A glutamate on one of the target's helices, touched by both polar and nonpolar binder side chains, marks the site on this antibiotic biosynthesis monooxygenase from Gammaproteobacteria. All structures and outcomes here are computed, and none has been confirmed by experiment.

Target sequence: MPVTVILQAQAKPADIENFKTYIAKCLPETRSYNGCINIDIYEDKNNKGSFIFYEYWESVNAYEAYLEYRTKQGVMEKIGSMLITPPEITYYDKVAI

Starting minibinder: DDVNVFENLDLLTSKEVDELRDKVIKKFKSEEDRKLLEALREKYPDPEDFFVRLIIESFKHGAKSSVYAAAYEEFAKELKPLIREKAAEKAKAQ

A model of the two together, with the target as the first chain:
């Protein structure tokens, strides 16, 4: 069952550009990872360093497997070091309206 | 830091990792927090799976991630220096 994943993160002011550069480096592999359908990243116009990752995956299990992969690589720790607080990840169903 | 825990976890025995998990969980004053971490340990008894899940949980819940984030921080403080020490001992013995 496809799932929408919303990740919200606030980068440390000193690390905003490092965060963007690091994410851009990771994105090709993310976009080709088994079960990844789409990922777009948005920065808040009025709150620089506040990001939303708008992602679409084939299933929650596919996304969770990707998270485990990135965690074992140390990528999650690296991303976390650039954030003010831990991000929030929420799963949504698309509403047919 | 300069050490990937998951690439080097095999330098520790199962007993050493279990004792470390006990040590870190006991640092938490809140019985509720300790029960949460013990439940995670029970669900994921394998050390690698436990640490992977601990990091994921610390990353998923925003402000609610604080217990998991604090637990991993305490583990990293103990685990990374120990891994460095064991890696150095292994290299010297060869």
């Amino acid at each position: 069952m496809p799932v929408t994943v919303i990740l919200q993160a606030q980068a440390k002011p000193a690390d905003i550009e490092n965060f963007k550069t690091y994410i851009a480096k990771c994105l090709p592999e993310t976009r080709s990872y088994n079960g990844c359908i789409n990922i777009d990243i948005y920065e808040d116009k009025n709150n620089k360093g506040s990001f939303i990752f708008y992602e679409y995956w084939e299933s929650v299990n596919a996304y969770e497997a990707y998270l485990e992969y990135r965690t074992k690589q140390g990528v999650m720790e690296k991303i976390g070091s650039m954030l003010i607080t831990p991000p929030e990840i929420t799963y949504y169903d698309k509403v047919a309206i | 830091d300069d050490v990937n825990v998951f690439e080097n976890l095999d330098l520790l025995t199962s007993k050493e990792v279990d004792e470390l998990r006990d040590k870190v969980i006991k640092k938490f004053k809140s019985e509720e927090d300790r029960k949460l971490l013990e439940a995670l340990r029970e669900k994921y008894p394998d050390p690698e799976d436990f640490f992977v899940r601990l990091i994921i949980e610390s990353f998923k819940h925003g402000a609610k991630s604080s217990v998991y984030a604090a637990a991993y921080e305490e583990f990293a403080k103990e685990l990374k220096p120990l891994i460095r020490e064991k890696a150095a001992e292994k290299a010297k013995a060869q």

That glutamate is Glu77. The site also includes the target's helical stretch from Glu64 to Gln73, a loop bearing Pro86 and Pro87, and the strand from Glu88 to Tyr91. Substitutions are always in the 94-residue binder, and each variant is compared with the incumbent, the best design so far.

## Variant 1: R53A and Y72F

In binder helix 4, Arg53 forms salt bridges with target Glu64 and Glu68; in helix 5, Tyr72 hydrogen-bonds to and packs against Glu77. With both substitutions, binding would probably be compromised. Ala53 makes no lasting contact and Phe72 keeps only the packing. Either polar loss could be responsible.

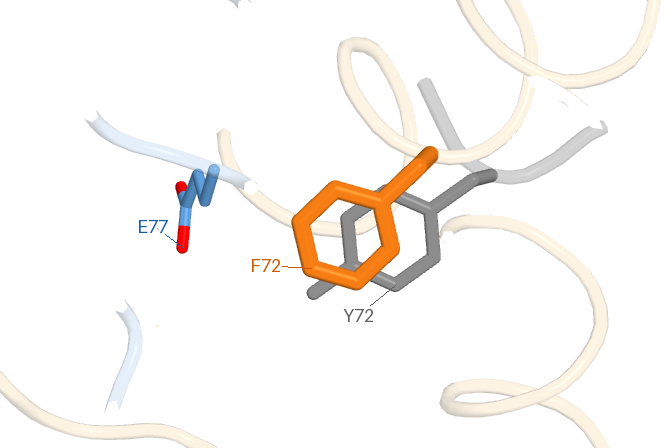
Y72F beside target Glu77, with the old side chain gray, the new one orange and target residues blue. Throughout, dashed lines are the polar contacts of just the one model drawn; the discussion ignores those that don't recur across predictions.

## Variant 2: K60L

Binder loop residue Lys60 pairs with target Glu64, hydrogen-bonds to Tyr91, and meets Ile89 through both backbone and side chain. K60L leaves predicted affinity about as it is. Leucine packs against Ile89 and Tyr91, so nonpolar contact may offset the lost polar bonds.

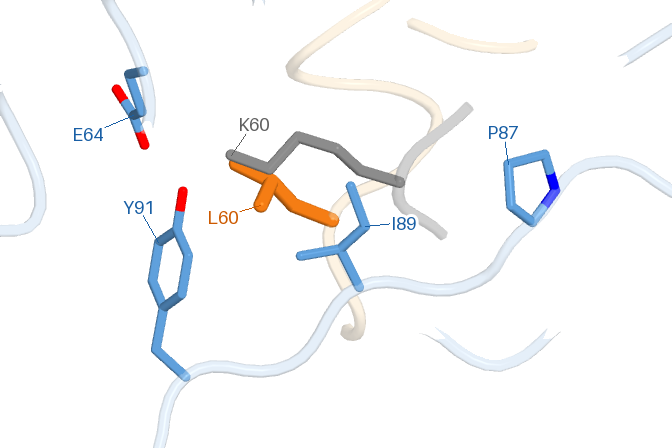
K60L with target Glu64, Pro87, Ile89 and Tyr91.

## Variant 3: K60R and Y72F

These substitutions alter binder Lys60, by target Glu64, Ile89 and Tyr91, and Tyr72, by Glu77. The predicted result is poorer binding. No reliable pose emerges to explain it. Y72F recurs from variant 1, which casts suspicion on losing the hydroxyl without isolating it.

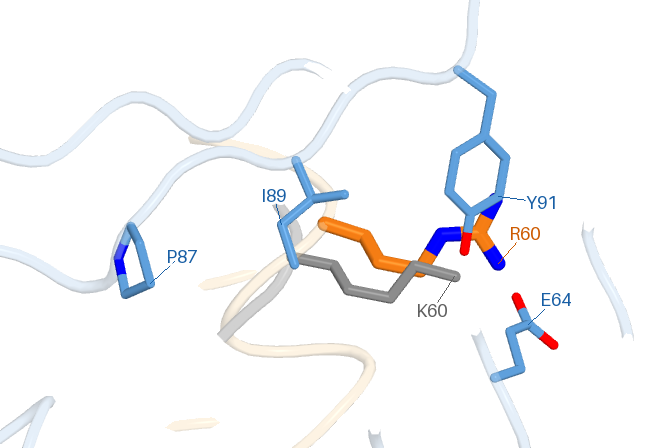
K60R with target Glu64, Pro87, Ile89 and Tyr91.

## Variant 4: V52Y

Val52, in binder helix 4, rests against target Glu68, Thr71 and Lys72. V52Y likely makes a poorer binder than the incumbent. Tyrosine touches only Lys72, and binder Asp49 and Glu57 come near the like-charged Glu68 and Glu64. The ring is probably too large for this spot.

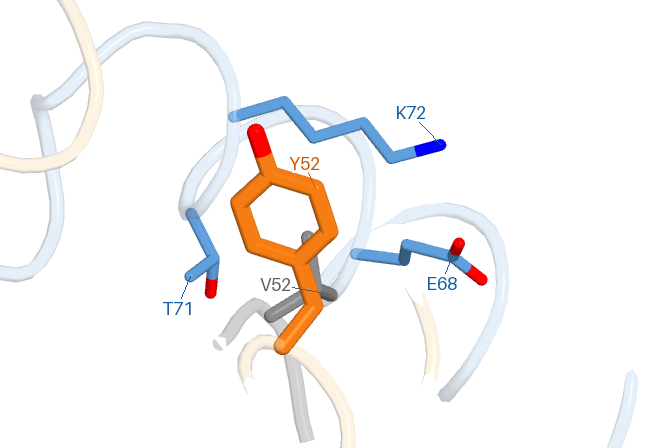
V52Y with target Glu68, Thr71 and Lys72.

## Variant 5: N4D

Asn4, in the binder's opening loop, hydrogen-bonds to the target backbone at Lys72 and Gln73. Bearing N4D, the binder is predicted to bind less strongly. Aspartate holds no stable contact, plausibly because it cannot donate hydrogen bonds as the amide does.

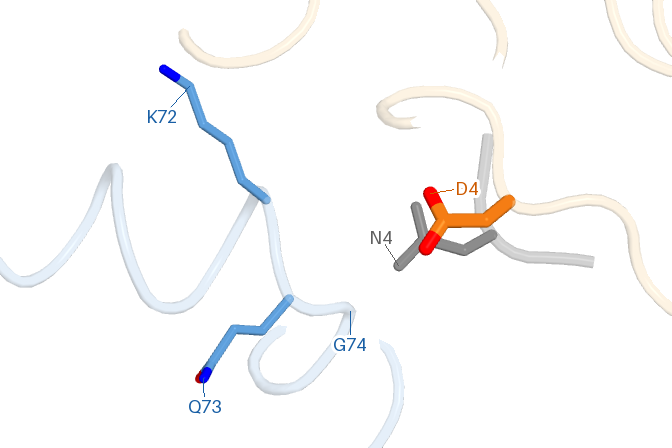
N4D with target Lys72, Gln73 and Gly74.

## Variant 6: I55L

Ile55, in binder helix 4, lies against target Thr71 and Glu77. With I55L, binding would probably improve, and this variant becomes the incumbent. Leucine keeps the same partners, while binder Asn4 shifts its hydrogen bond to the Gly74 backbone and packs against Gly74 and Glu77. The different branching may let that loop settle better, although a similar shift accompanied K60L without benefit.

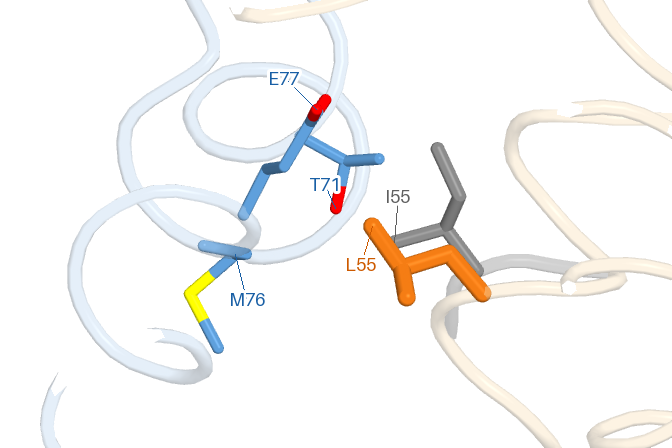
I55L with target Thr71, Met76 and Glu77.

## Variant 7: N4K

Binder Asn4 now sits against target Gly74 and Glu77. N4K greatly weakens predicted affinity. Lysine only grazes Glu77 despite their opposite charges, and the backbone hydrogen bond from binder Phe6 to Glu77 disappears. A short amide seems to fit where a long cation does not.

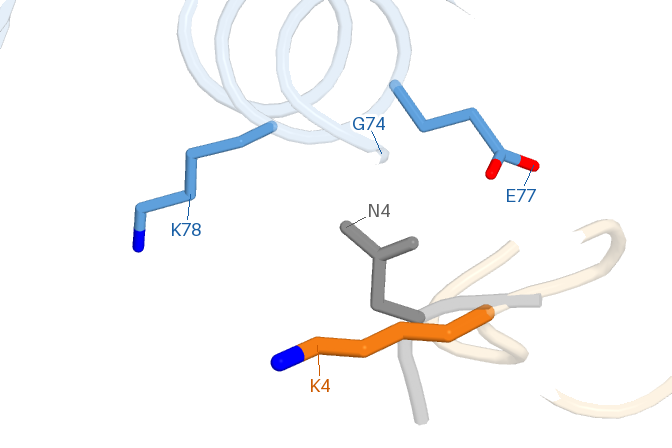
N4K with target Gly74, Glu77 and Lys78.

## Variant 8: N4D

Aspartate again replaces binder Asn4, this time at its contact with target Gly74 and Glu77. The prediction is much poorer binding. The Gly74 hydrogen bond goes, as does that between binder Phe6 and Glu77. Since both charges fare badly, the neutral amide's hydrogen bonding probably matters most.

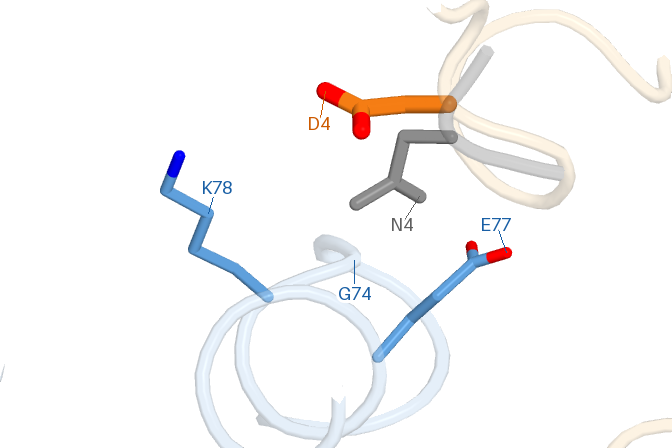
N4D with target Gly74, Glu77 and Lys78.

## Variant 9: D18A and V52T

Asp18, in binder helix 2, has no lasting target contact, while Val52 lies by target Glu68, Thr71 and Lys72. The pair likely gives a better binder, and both substitutions are carried forward. Threonine, similar to valine in shape but more polar, stays against Thr71 and Lys72, and Ala18 remains out of contact. Binder Phe6 gains packing with Glu77, and Phe59 gains packing and a backbone hydrogen bond with Ile89. These contacts may explain the gain, but neither substitution can be credited alone.

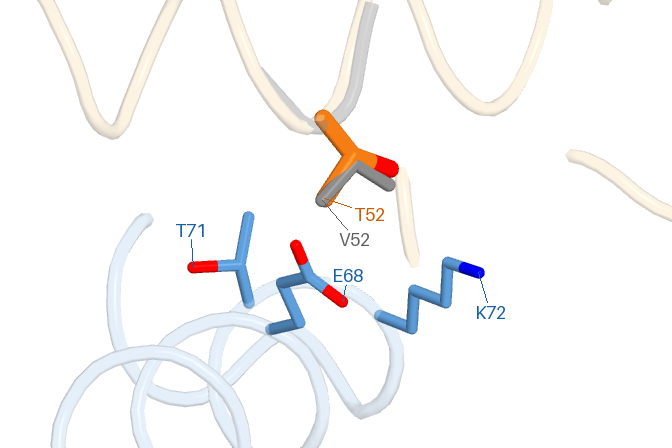
V52T with target Glu68, Thr71 and Lys72.

## Variant 10: A69G and K86R

Ala69 and Lys86, both in binder helix 5, make no persistent target contact. Bearing both substitutions, the binder is expected to bind more strongly and becomes the incumbent. Neither new residue engages the target, so the contacts do not explain the gain.

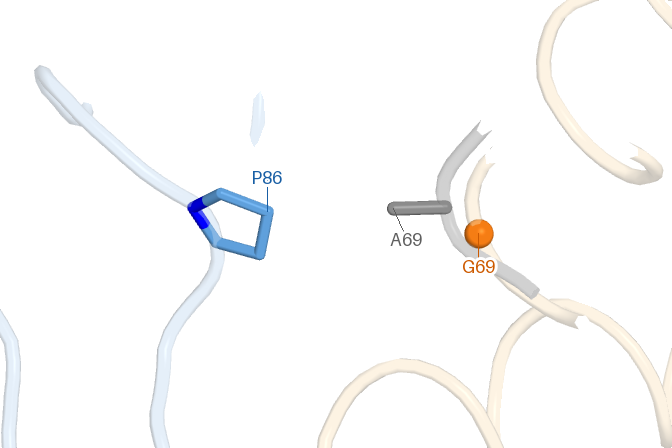
A69G with target Pro86.

## Variant 11: T52S and I56L

In the incumbent's helix 4, Thr52 touches target Glu68, Thr71 and Lys72, and Ile56 touches Leu67 and Glu68. With these substitutions, binding would probably suffer. Both positions lose Glu68, suggesting that their β-branched side chains fit this helix face better, though the two effects cannot be separated.

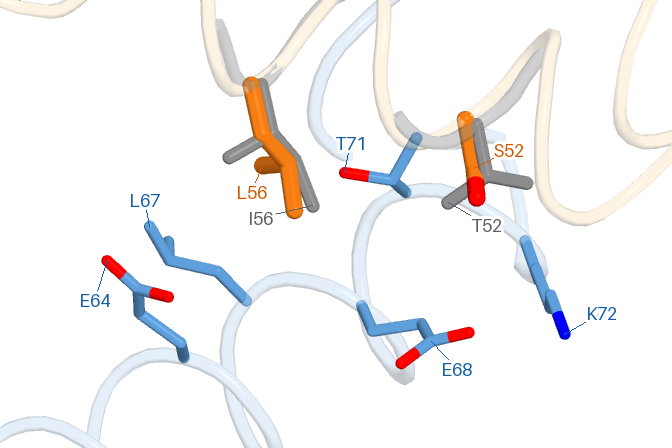
T52S and I56L with target Glu64, Leu67, Glu68, Thr71 and Lys72.

## Variant 12: E7A and I83V

Glu7, in binder helix 1, only brushes target Gln73 and Gly74, and Ile83 in helix 5 has no regular contact. The pair leaves predicted affinity about the same. Ala7 and Val83 are equally peripheral, which probably explains the tolerance.

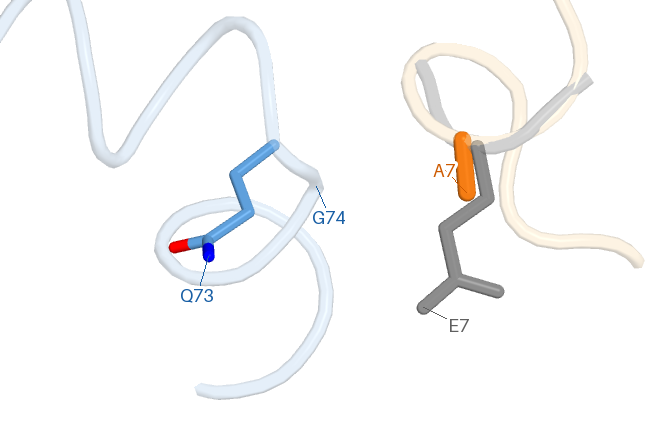
E7A with target Gln73 and Gly74.

## Variant 13: V3L and F6Y

Binder loop residue Val3 grazes target Glu77. Phe6, in helix 1, packs against Thr71, Lys72 and Glu77, with a backbone hydrogen bond to Glu77. The predicted outcome is poorer binding. Leu3 remains marginal, while Tyr6 loses Lys72. The added hydroxyl may displace the ring, but V3L could also contribute.

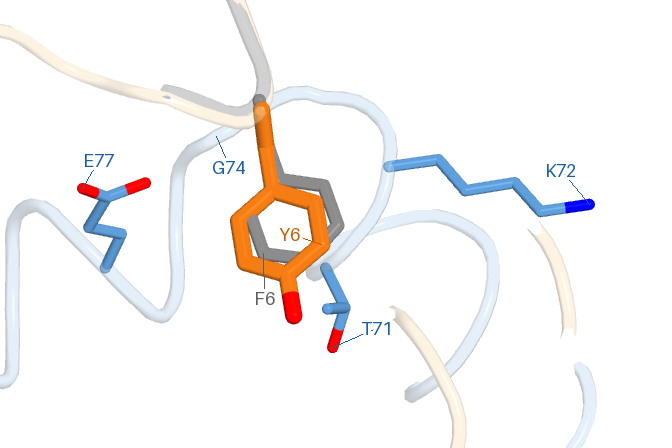
F6Y with target Thr71, Lys72, Gly74 and Glu77.

## Variant 14: F6S

Here binder Phe6 alone changes, at its contact with target Thr71, Lys72 and Glu77. F6S is likely a poorer binder than the incumbent. Serine adds hydrogen bonds to Glu77 and the Thr71 backbone but loses the ring's packing, and binder Arg53 loses its salt bridge to Glu68. Polar bonds apparently cannot replace the nonpolar surface.

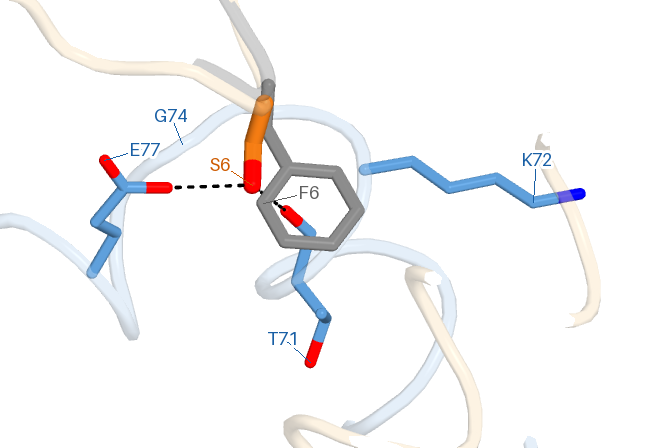
F6S with target Thr71, Lys72, Gly74 and Glu77.

## Variant 15: E7A

Binder Glu7, at the fringe of target Gln73 and Gly74, now changes alone. Bearing E7A, the binder is predicted to bind with similar strength. Alanine makes the same faint contact, so the carboxylate appears dispensable.

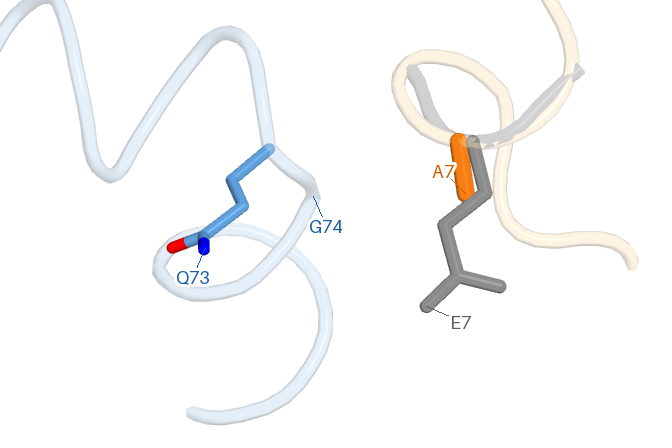
E7A with target Gln73 and Gly74.

## Variant 16: E7A and S14E

The same change near target Gln73 and Gly74 joins one at Ser14, which lies in binder helix 2 without lasting target contact. Binding would probably be little affected. Ala7 stays marginal and Glu14 finds no partner, consistent with both lying outside the core interface.

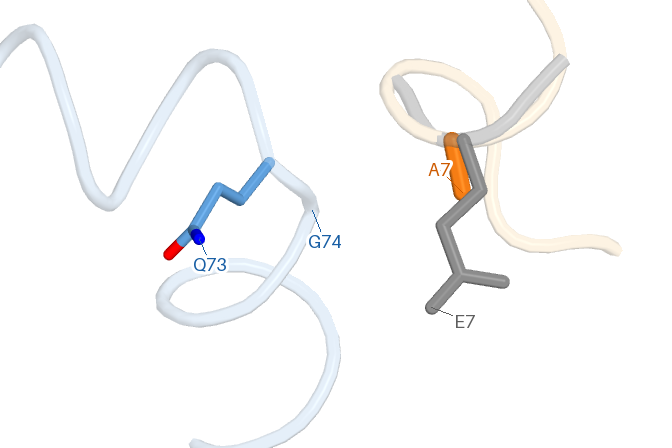
E7A, from the pair with S14E, beside target Gln73 and Gly74.

## Variant 17: F6E and F59E

Binder Phe6 covers target Thr71, Lys72 and Glu77, while Phe59 in helix 4 covers Met76, Pro86, Pro87 and Ile89. The pair greatly weakens predicted affinity. No dependable pose results. Placing carboxylates near Glu77 and against a nonpolar patch is probably costly, but their shares are unknown.

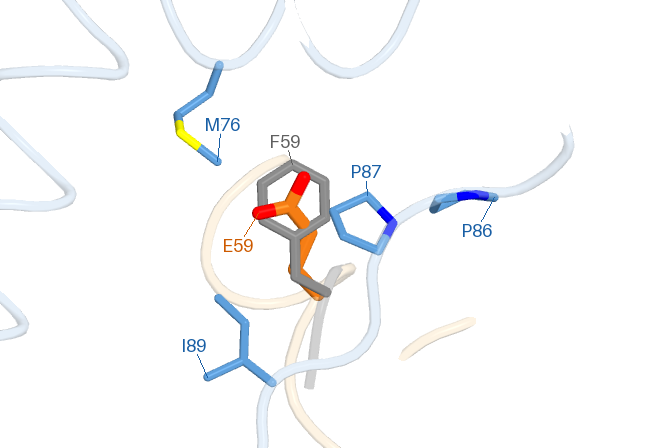
F59E, laid onto the earlier design's pose, with target Met76, Pro86, Pro87 and Ile89.

## Design and target preferences

The best design is variant 10, carrying D18A, V52T, I55L, A69G and K86R. It is predicted to bind far better than the start, with a confidently modelled interface.

Final sequence: DDVNVFENLDLLTSKEVAELRDKVIKKFKSEEDRKLLEALREKYPDPEDFFTRLLIESFKHGAKSSVYGAAYEEFAKELKPLIRERAAEKAKAQ

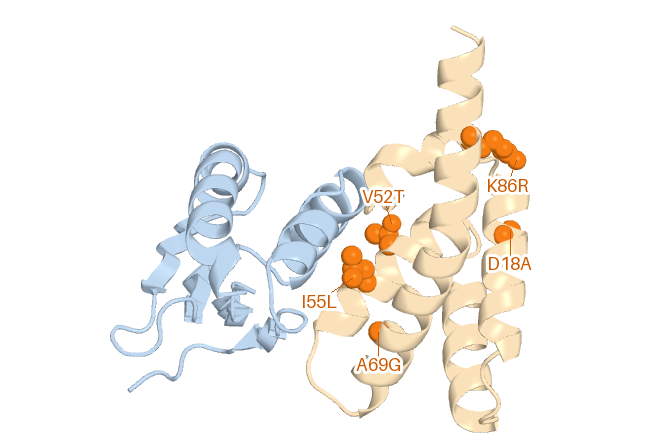
The final complex, with the target pale blue, the binder pale orange and side chains that differ from the start as orange spheres.

The predictions favor a neutral asparagine at binder position 4, bonded to the target's Gly74 backbone, and phenylalanine at 6, against Thr71, Lys72 and Glu77. Along helix 4 they favor a small β-branched residue at 52 and leucine at 55, by target Thr71. Binder Ile56 against Leu67 and Glu68, Arg53 paired with Glu64 and Glu68, and Phe59 on the patch around Met76 and Pro87 look worth keeping, as does Tyr72, though each changes only in combination.

Binder position 60 accepts lysine or leucine, and position 7 accepts glutamate or alanine. The predictions argue against either charge at 4, a bulky ring at 52, and trading the phenylalanines for polar or acidic side chains.